User: The target is an antibiotic biosynthesis monooxygenase from Frankiaceae: MARSEYDTEMTEGPGTGPPAADLPFRVMLTMHVHPGREEEFEQTWLRIGDGVTGHPANLGQWLVRSADEPSTYYIVSDWVNERLFREFESTPGHLEHRKILHPLRARGSMATGALLAFLPGAASADPAAAPAGVLVETSAARPVRTSVGAG

The starting design is a 68-residue minibinder: MLTPFEEYLVAVRDAVREAKKQGKANAFLFDDLAYEALKRFGPESYARAYRVAHRGFLHDDDGKLDFR

Predicted starting complex, target first:
Amino acid sequence: MARSEYDTEMTEGPGTGPPAADLPFRVMLTMHVHPGREEEFEQTWLRIGDGVTGHPANLGQWLVRSADEPSTYYIVSDWVNERLFREFESTPGHLEHRKILHPLRARGSMATGALLAFLPGAASADPAAAPAGVLVETSAARPVRTSVGAG
Amino acid sequence: MLTPFEEYLVAVRDAVREAKKQGKANAFLFDDLAYEALKRFGPESYARAYRVAHRGFLHDDDGKLDFR
């Protein structure tokens, strides 16, 4: 059958991390918004954000107002892997999302990378600290119930 | 004979090639180039210019350019 594959010096299975192509992928944008259009930018981003979070490969996104620079925002979005993010980049929904935001920003930049590790913090990772009835997902598999108190 | 829009698309490809040599090609560059197309040639030109910035022309760069 397969002769050399049986002789491969494979390491023991579970000690090996997943291939980099399968790691979650983080996209981090910096957007410098035209002064005076900050509120419009924030409201627009929230209004159209489901064009990103509605994609089946999107794990979520954040809008961060810079504490260091005026009129500056960081957008962080997480994706199942890089390939699916790059496919999303060419979709009409993504292009429309970019087109809508373009007039509100003067400049922007992008950094991307694979998520290698997450170390939960004491304030956010402890299930005992979660509101009552909220389940914390501990794996990428199925199905967790999230019954956050409707606010 | 290239139309003004087709001439612009070639310029987009060339600008991105130059930016790639400097490690500066990314989605914001592509969006800026595409939005300039929108301003000059109308909203329908945005997606075509973005795709040229992102992926180049439909055929290889060294063959005949396909502007469809």
């Amino acid at each position: 059958m397969a002769r050399s594959e049986y002789d491969t010096e494979m390491t023991e299975g579970p000690g090996t991390g997943p291939p980099a192509a399968d790691l979650p992928f983080r996209v981090m944008l910096t957007m410098h918004v035209h002064p005076g259009r900050e509120e419009e930018f924030e409201q627009t981003w929230l209004r159209i954000g489901d064009g990103v979070t509605g994609h089946p490969a999107n794990l979520g996104q954040w809008l961060v107002r810079s504490a260091d620079e005026p009129s500056t925002y960081y957008i962080v979005s997480d994706w199942v892997n890089e390939r699916l993010f790059r496919e999303f980049e060419s979709t009409p929904g993504h292009l429309e999302h970019r087109k809508i935001l373009h007039p509100l920003r003067a400049r922007g930049s992008m950094a991307t990378g694979a998520l290698l590790a997450f170390l939960p913090g004491a304030a956010s990772a402890d299930p005992a600290a979660a509101p009552a009835g909220v389940l914390v997902e501990t794996s990428a598999a199925r199905p967790v119930r999230t019954s956050v108190g409707a606010g | 004979m290239l139309t003004p829009f087709e001439e612009y698309l070639v310029a987009v490809r060339d600008a991105v090639r130059e930016a790639k040599k400097q490690g500066k090609a990314n989605a914001f560059l592509f969006d800026d180039l595409a939005y300039e197309a929108l301003k000059r040639f109308g909203p329908e030109s945005y997606a075509r210019a973005y795709r040229v910035a992102h992926r180049g022309f439909l055929h290889d760069d060294d063959g005949k350019l396909d502007f469809r």

Where does it sit on the target?

Model: It lies across a helical stretch and the neighboring strands. From binder helix 2, F28 reaches a largely nonpolar patch around target L29, M31 and M110, while D31 and D32 meet target H102 and R105. Binder helix 3 runs past target S90, L95 and K99. These structures are computed, and every effect on binding is a model's judgment of the interface, not a measurement.

User: What does the mutant N26F/D31L do?

Model: Its predicted affinity is lower than that of the start, which remains the current lead. Binder D31 hydrogen-bonds to target H102 and forms a salt bridge with R105, and leucine can do neither. Binder N26, in a loop, only grazes target M110. Losing the acid is a plausible cause, but the mutant has no reliable pose to confirm it.

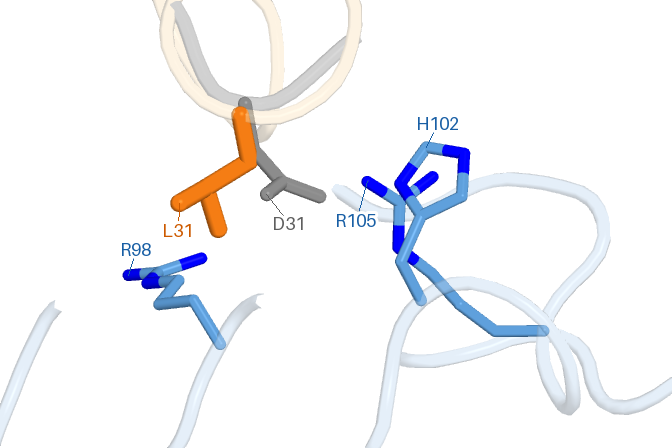
D31L overlaid on the earlier pose, with the old side chain gray, the new one orange, and target R98, H102 and R105 blue. The close-ups each come from a single predicted structure, whose polar contacts are dashed; the text goes by what most predictions agree on, which may be fewer bonds.

User: How about L38I/R51H?

Model: Predicted affinity is lower. Binder L38, in helix 2, rests against target K99, and binder R51, in helix 3, just brushes target S90. Isoleucine branches close to the backbone and histidine has less reach than arginine, so either might disturb the fit, though the mutant's placement is uncertain.

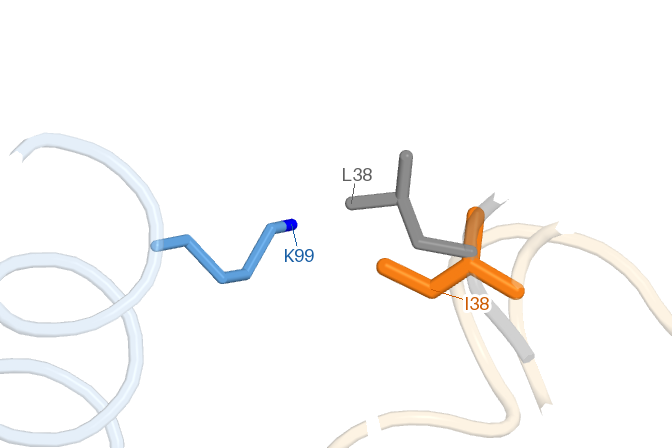
L38I beside target K99.

User: And Y35F/Y46F?

Model: This pair also lowers predicted affinity. Binder Y35 lies against target K99, H102 and P103, and binder Y46 against target L95 and K99. Phenylalanine keeps each ring but drops its hydroxyl, so a polar tip may matter at one or both sites. No dependable pose shows which.

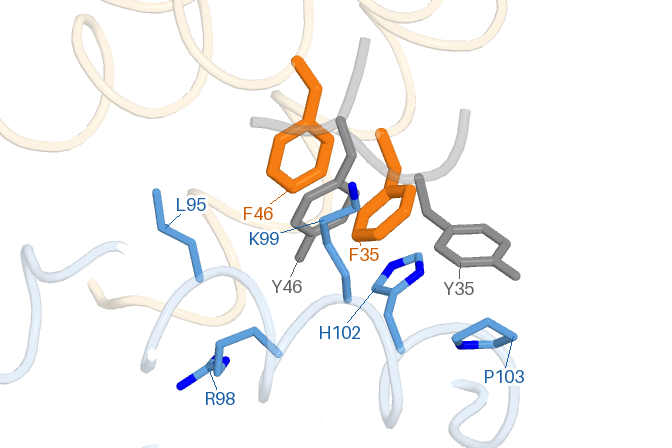
Y35F/Y46F with target L95, R98, K99, H102 and P103.

User: What happens with Y46K alone?

Model: The mutant comes out lower in predicted affinity and cannot be placed with confidence. Helix 3 loses the ring that covers target L95 and K99 and gains a positive charge, which that lysine would probably repel.

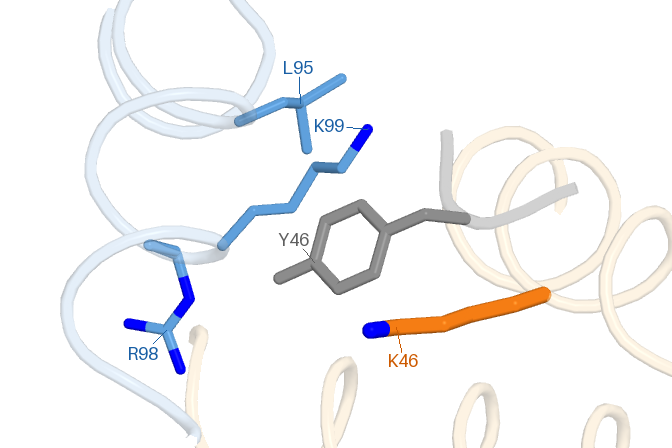
Y46K near target L95, R98 and K99.

User: What about F28Q/Y50F?

Model: Lower affinity is predicted, with no settled pose. Binder F28 nestles among target L29, M31, R105, G108, S109 and M110, where a polar glutamine seems a poor substitute for a broad hydrophobic ring. Binder Y50, which touches target L95, loses its hydroxyl too, so the blame cannot be divided.

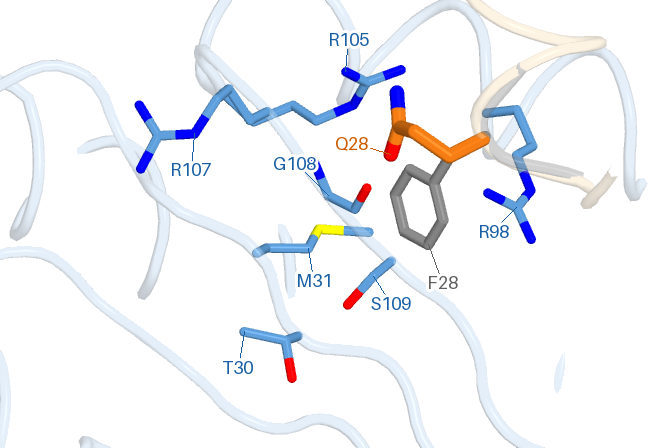
F28Q overlaid on the earlier pose, with target T30, M31, R98, R105, R107, G108 and S109.

User: How does Y50L fare?

Model: Predicted affinity is lower. Leucine could in principle pack against target L95 as the binder's tyrosine does, so hydrophobicity alone seems insufficient here. The ring's reach or its hydroxyl may be needed, but the new contacts are unresolved.

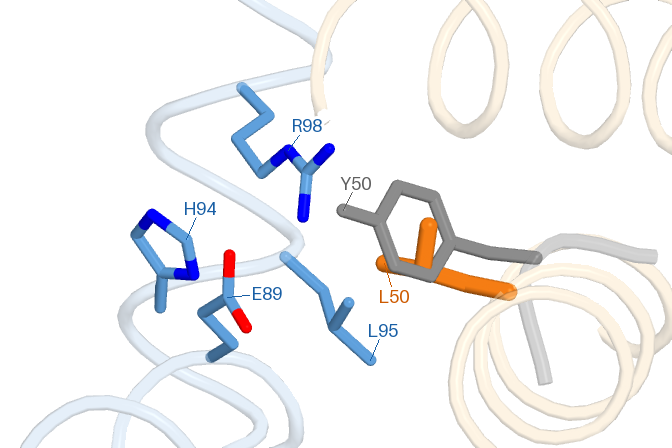
Y50L among target E89, H94, L95 and R98.

User: And Y46F/R55Y?

Model: Here too, predicted affinity is lower. The changes remove the hydroxyl of binder Y46 and replace binder R55, which hydrogen-bonds from helix 3 to target S90. A stiff ring may not reproduce that flexible arginine's bond, although the pose is too uncertain to tell.

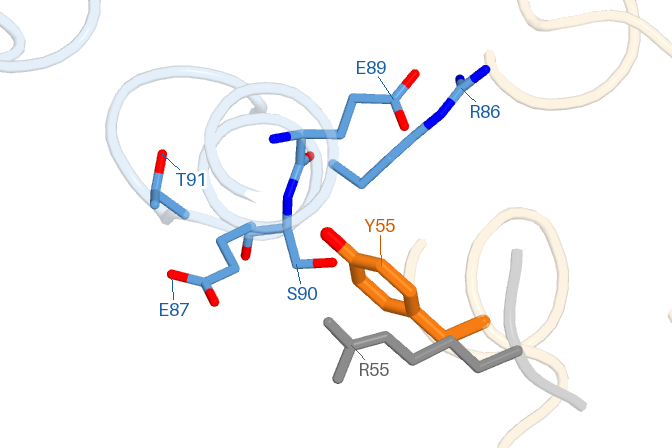
R55Y overlaid on the earlier pose, with target R86, E87, E89, S90 and T91.

User: What does F28Q/D31Q give?

Model: It gives lower predicted affinity, so the start is still the current lead. Helix 2 gives up both its ring against the target strands and the charge that pairs binder D31 with target R105. Glutamine can hydrogen-bond but cannot form a salt bridge. Without a trustworthy pose, either loss could be responsible.

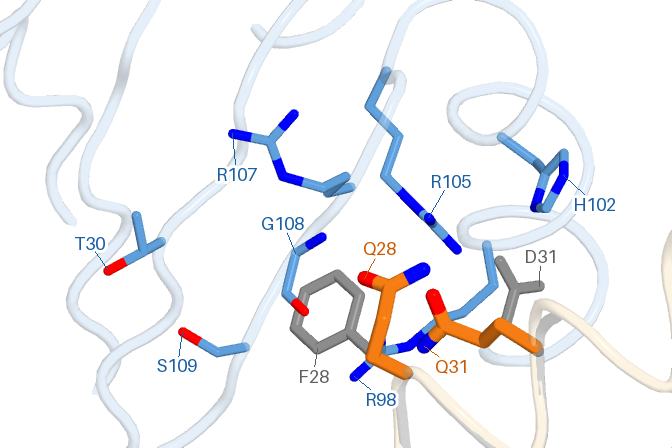
F28Q/D31Q overlaid on the earlier pose, with target T30, R98, H102, R105, R107, G108 and S109.

User: How about L38M/P43D?

Model: Predicted affinity is higher, and this mutant becomes the current lead. Binder M38 rests on target K99 as leucine did. In helix 3, binder P43 had no lasting contact, whereas D43 forms a salt bridge with that same lysine. Lysine's nonpolar stem and charged tip plausibly suit this pairing. The binder also shifts, losing the contact of its D31 with target R98 and the bond from its R55 to target S90.

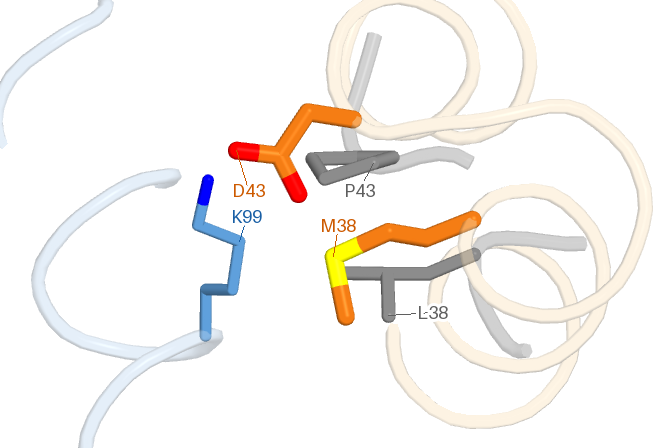
L38M/P43D beside target K99.

User: What does Y50L do in this background?

Model: Predicted affinity is far lower than the current lead's, and no convincing pose emerges. Binder Y50 still lies on target L95 after the shift, and this repeat strengthens the inference that a shorter aliphatic side chain cannot do its job.

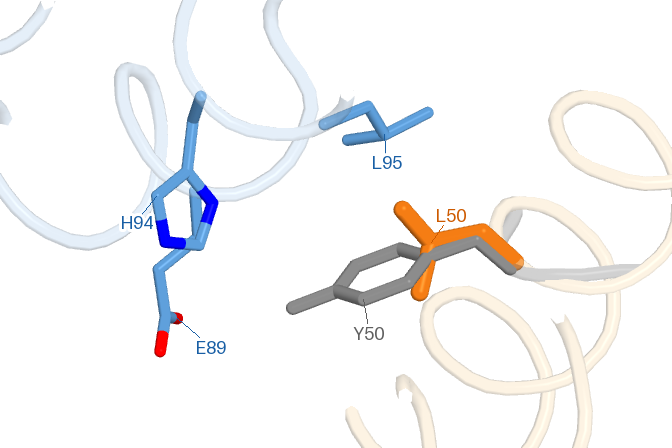
Y50L overlaid on the earlier pose, with target E89, H94 and L95.

User: And G56Y?

Model: The change gives higher predicted affinity and joins the current lead. Neither glycine nor tyrosine at this helix 3 position touches the target steadily. Elsewhere, binder D31 regains target R98, binder R51 hydrogen-bonds to the backbone of target S90, and binder F57 settles against target R86. The effect looks indirect: replacing a flexible glycine may steady the helix and position its neighbors.

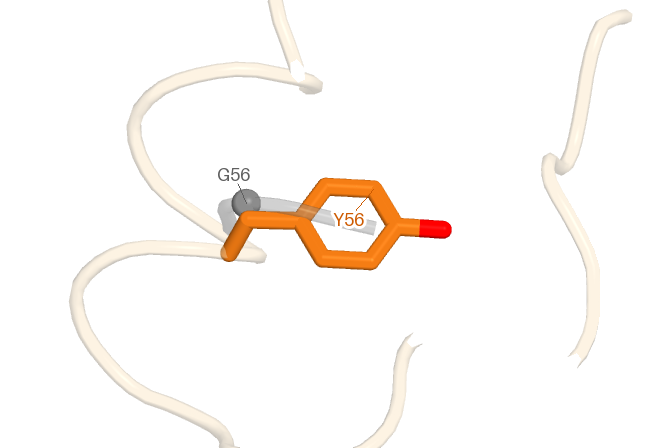
G56Y, with no target residue close enough to be drawn.

User: What about A27Q/Y35L?

Model: Much lower affinity is predicted. Binder A27 only skims the target, while Q27 presses on target R98 and M110. Binder L35 keeps the tyrosine's contact with target H102 but loses P103. Binder D31 gains a salt bridge to target R98 yet loses its hydrogen bond to H102, and binder D32 loses its bridge to target R105. Together, the changes appear to unsettle the polar network of helix 2.

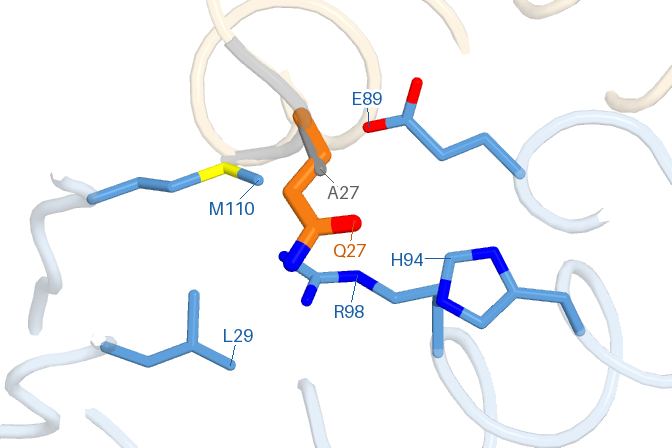
A27Q among target L29, E89, H94, R98 and M110.

User: How does N26V/Y35I do?

Model: Its predicted affinity is far lower, and its placement is unclear. In the current lead, binder N26 touches target M110 and binder Y35 covers target H102 and P103. Isoleucine lacks the flat face that probably suits those rings, though valine in the loop may contribute as well.

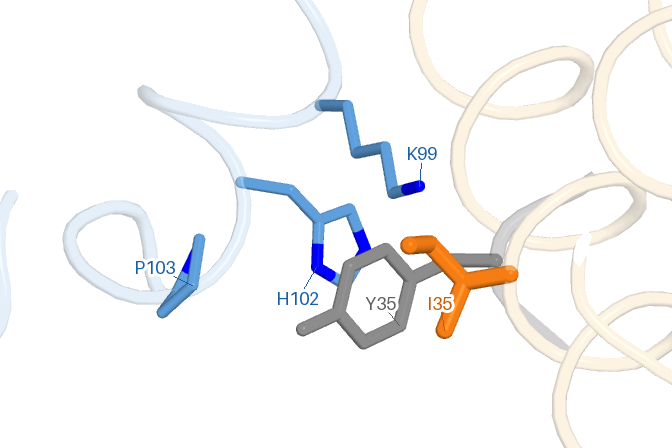
Y35I with target K99, H102 and P103.

User: And Y35R/R51H?

Model: This mutant is also far lower in predicted affinity, with no reliable pose. Arginine replaces the binder's ring with a positive charge near an already basic surface. Histidine may be too short to keep binder R51's contacts with the target's S90 backbone and L95. The two effects cannot be separated.

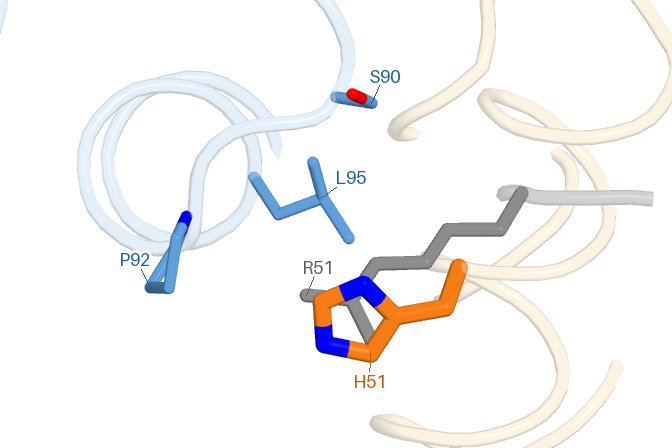
R51H overlaid on the earlier pose, with target S90, P92 and L95.

User: What happens with H54K/F57D?

Model: Predicted affinity is lower. In helix 3, binder H54 hydrogen-bonds to target E89 and the backbone of R86. K54 makes a salt bridge with E89 but brings its positive charge close to R86, and binder D57 loses the phenylalanine's packing on that arginine. Binder L58 and N26 also lose target R86 and M110, respectively. These costs seem to outweigh the bridge and a new contact between binder Y50 and target R98.

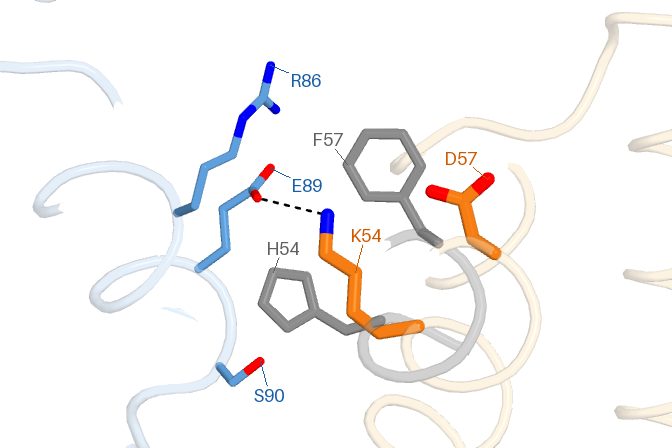
H54K/F57D with target R86, E89 and S90.

User: How about A11K/M38L?

Model: Predicted affinity is about the same, so the current lead stays. Binder position 11, in helix 1, makes no steady target contact either way, and binder L38 lies on target K99 just as methionine does. This hints that D43 mattered more in L38M/P43D, though no mutant tests it alone.

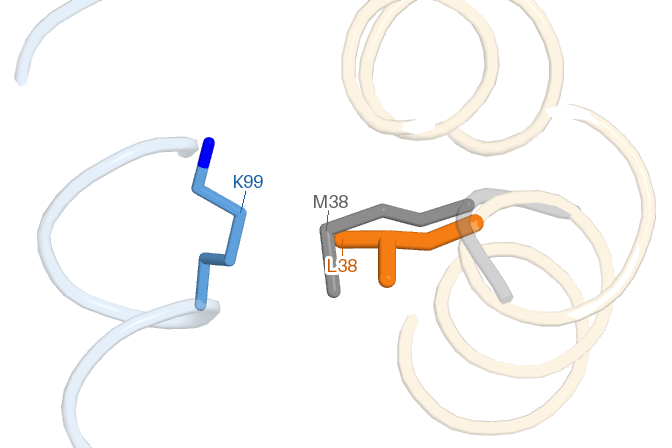
M38L beside target K99.

User: And A47P/F57Y?

Model: The pair leaves predicted affinity essentially unchanged and is not kept. Binder position 47 grazes target L95 as either residue, and binder Y57 touches target R86 more lightly than phenylalanine. Binder Y50 replaces D31 against target R98, and binder H54 loses its bond to the target's R86 backbone. Proline often strains a helix, and the contacts do not explain why it is tolerated.

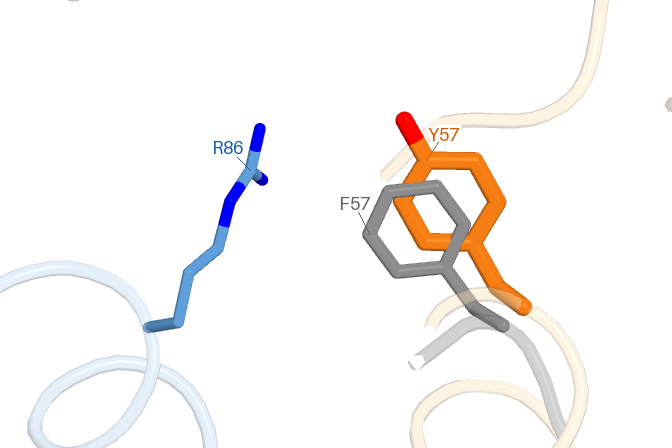
F57Y beside target R86.

User: What does N26D/S45A do?

Model: Higher predicted affinity makes this the current lead. In the loop, binder D26 keeps the asparagine's contact with target M110, adds S109, and hydrogen-bonds to the M110 backbone. Binder position 45 has no steady contact before or after, but alanine may stabilize helix 3, so either change could help. Binder A27 gains target M110 and binder Y50 takes over target R98 from binder D31, while binder H54 loses its backbone bond to target R86.

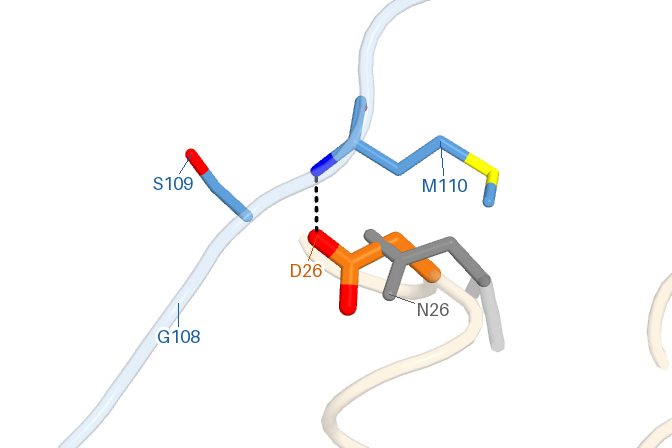
N26D with target G108, S109 and M110.

User: What about Y46E?

Model: Predicted affinity is far lower, and the current lead stands. Binder E46 still touches target K99, but forms no salt bridge and loses L95. The hydrogen bond to target H102 passes from binder D31 to D32, and binder R51 loses its bond to target S90. Since lysine also lowers predicted affinity here, the position seems to need the ring's packing more than either charge.

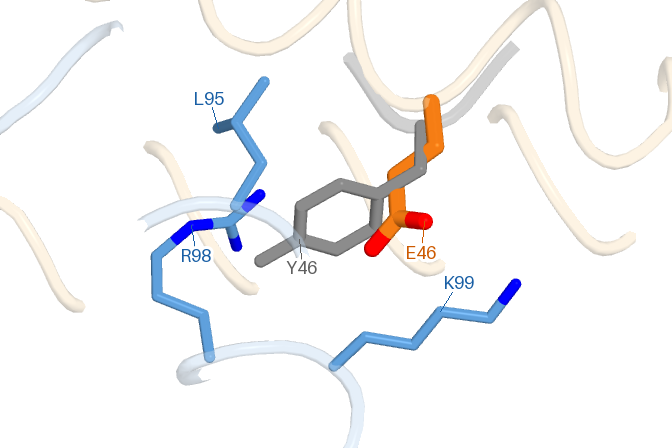
Y46E near target L95, R98 and K99.

User: Which design is best overall?

Model: It is N26D/L38M/P43D/S45A/G56Y, with far higher predicted affinity than the start and a confidently modelled interface. Its sequence is: MLTPFEEYLVAVRDAVREAKKQGKADAFLFDDLAYEAMKRFGDEAYARAYRVAHRYFLHDDDGKLDFR

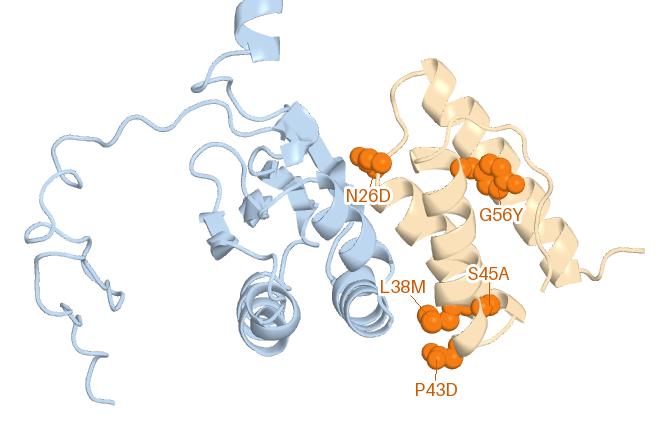
The final complex, with the target pale blue, the binder pale orange, and side chains that differ from the start as orange spheres.

User: What does this target want from a binder?

Model: The predictions favor aromatic packing flanked by well-placed acids. On the binder, F28 covers the target's strand patch, Y35 meets target H102, and Y46 and Y50 share target L95, with Y50 also hydrogen-bonding to target R98. Single changes support Y46 and Y50, while the case for F28 and Y35 rests on paired ones.

Among the acids, binder D31 and D32 pair with target R105, binder D26 bonds to the target's M110 backbone, and binder D43 pairs with target K99 despite the nearby negative charge of target E96. Binder R51 and H54 supply hydrogen bonds to target S90 and E89, and binder L58 rests on target R86. Methionine or leucine appears to serve at binder position 38, and tyrosine is favored over glycine at 56 even without a direct contact.

The predictions argue against replacing the central rings with aliphatic, polar or charged side chains. Less directly, they discourage removing the tyrosine hydroxyls, neutralizing binder D31, shortening binder R51, or placing a positive charge beside target R86.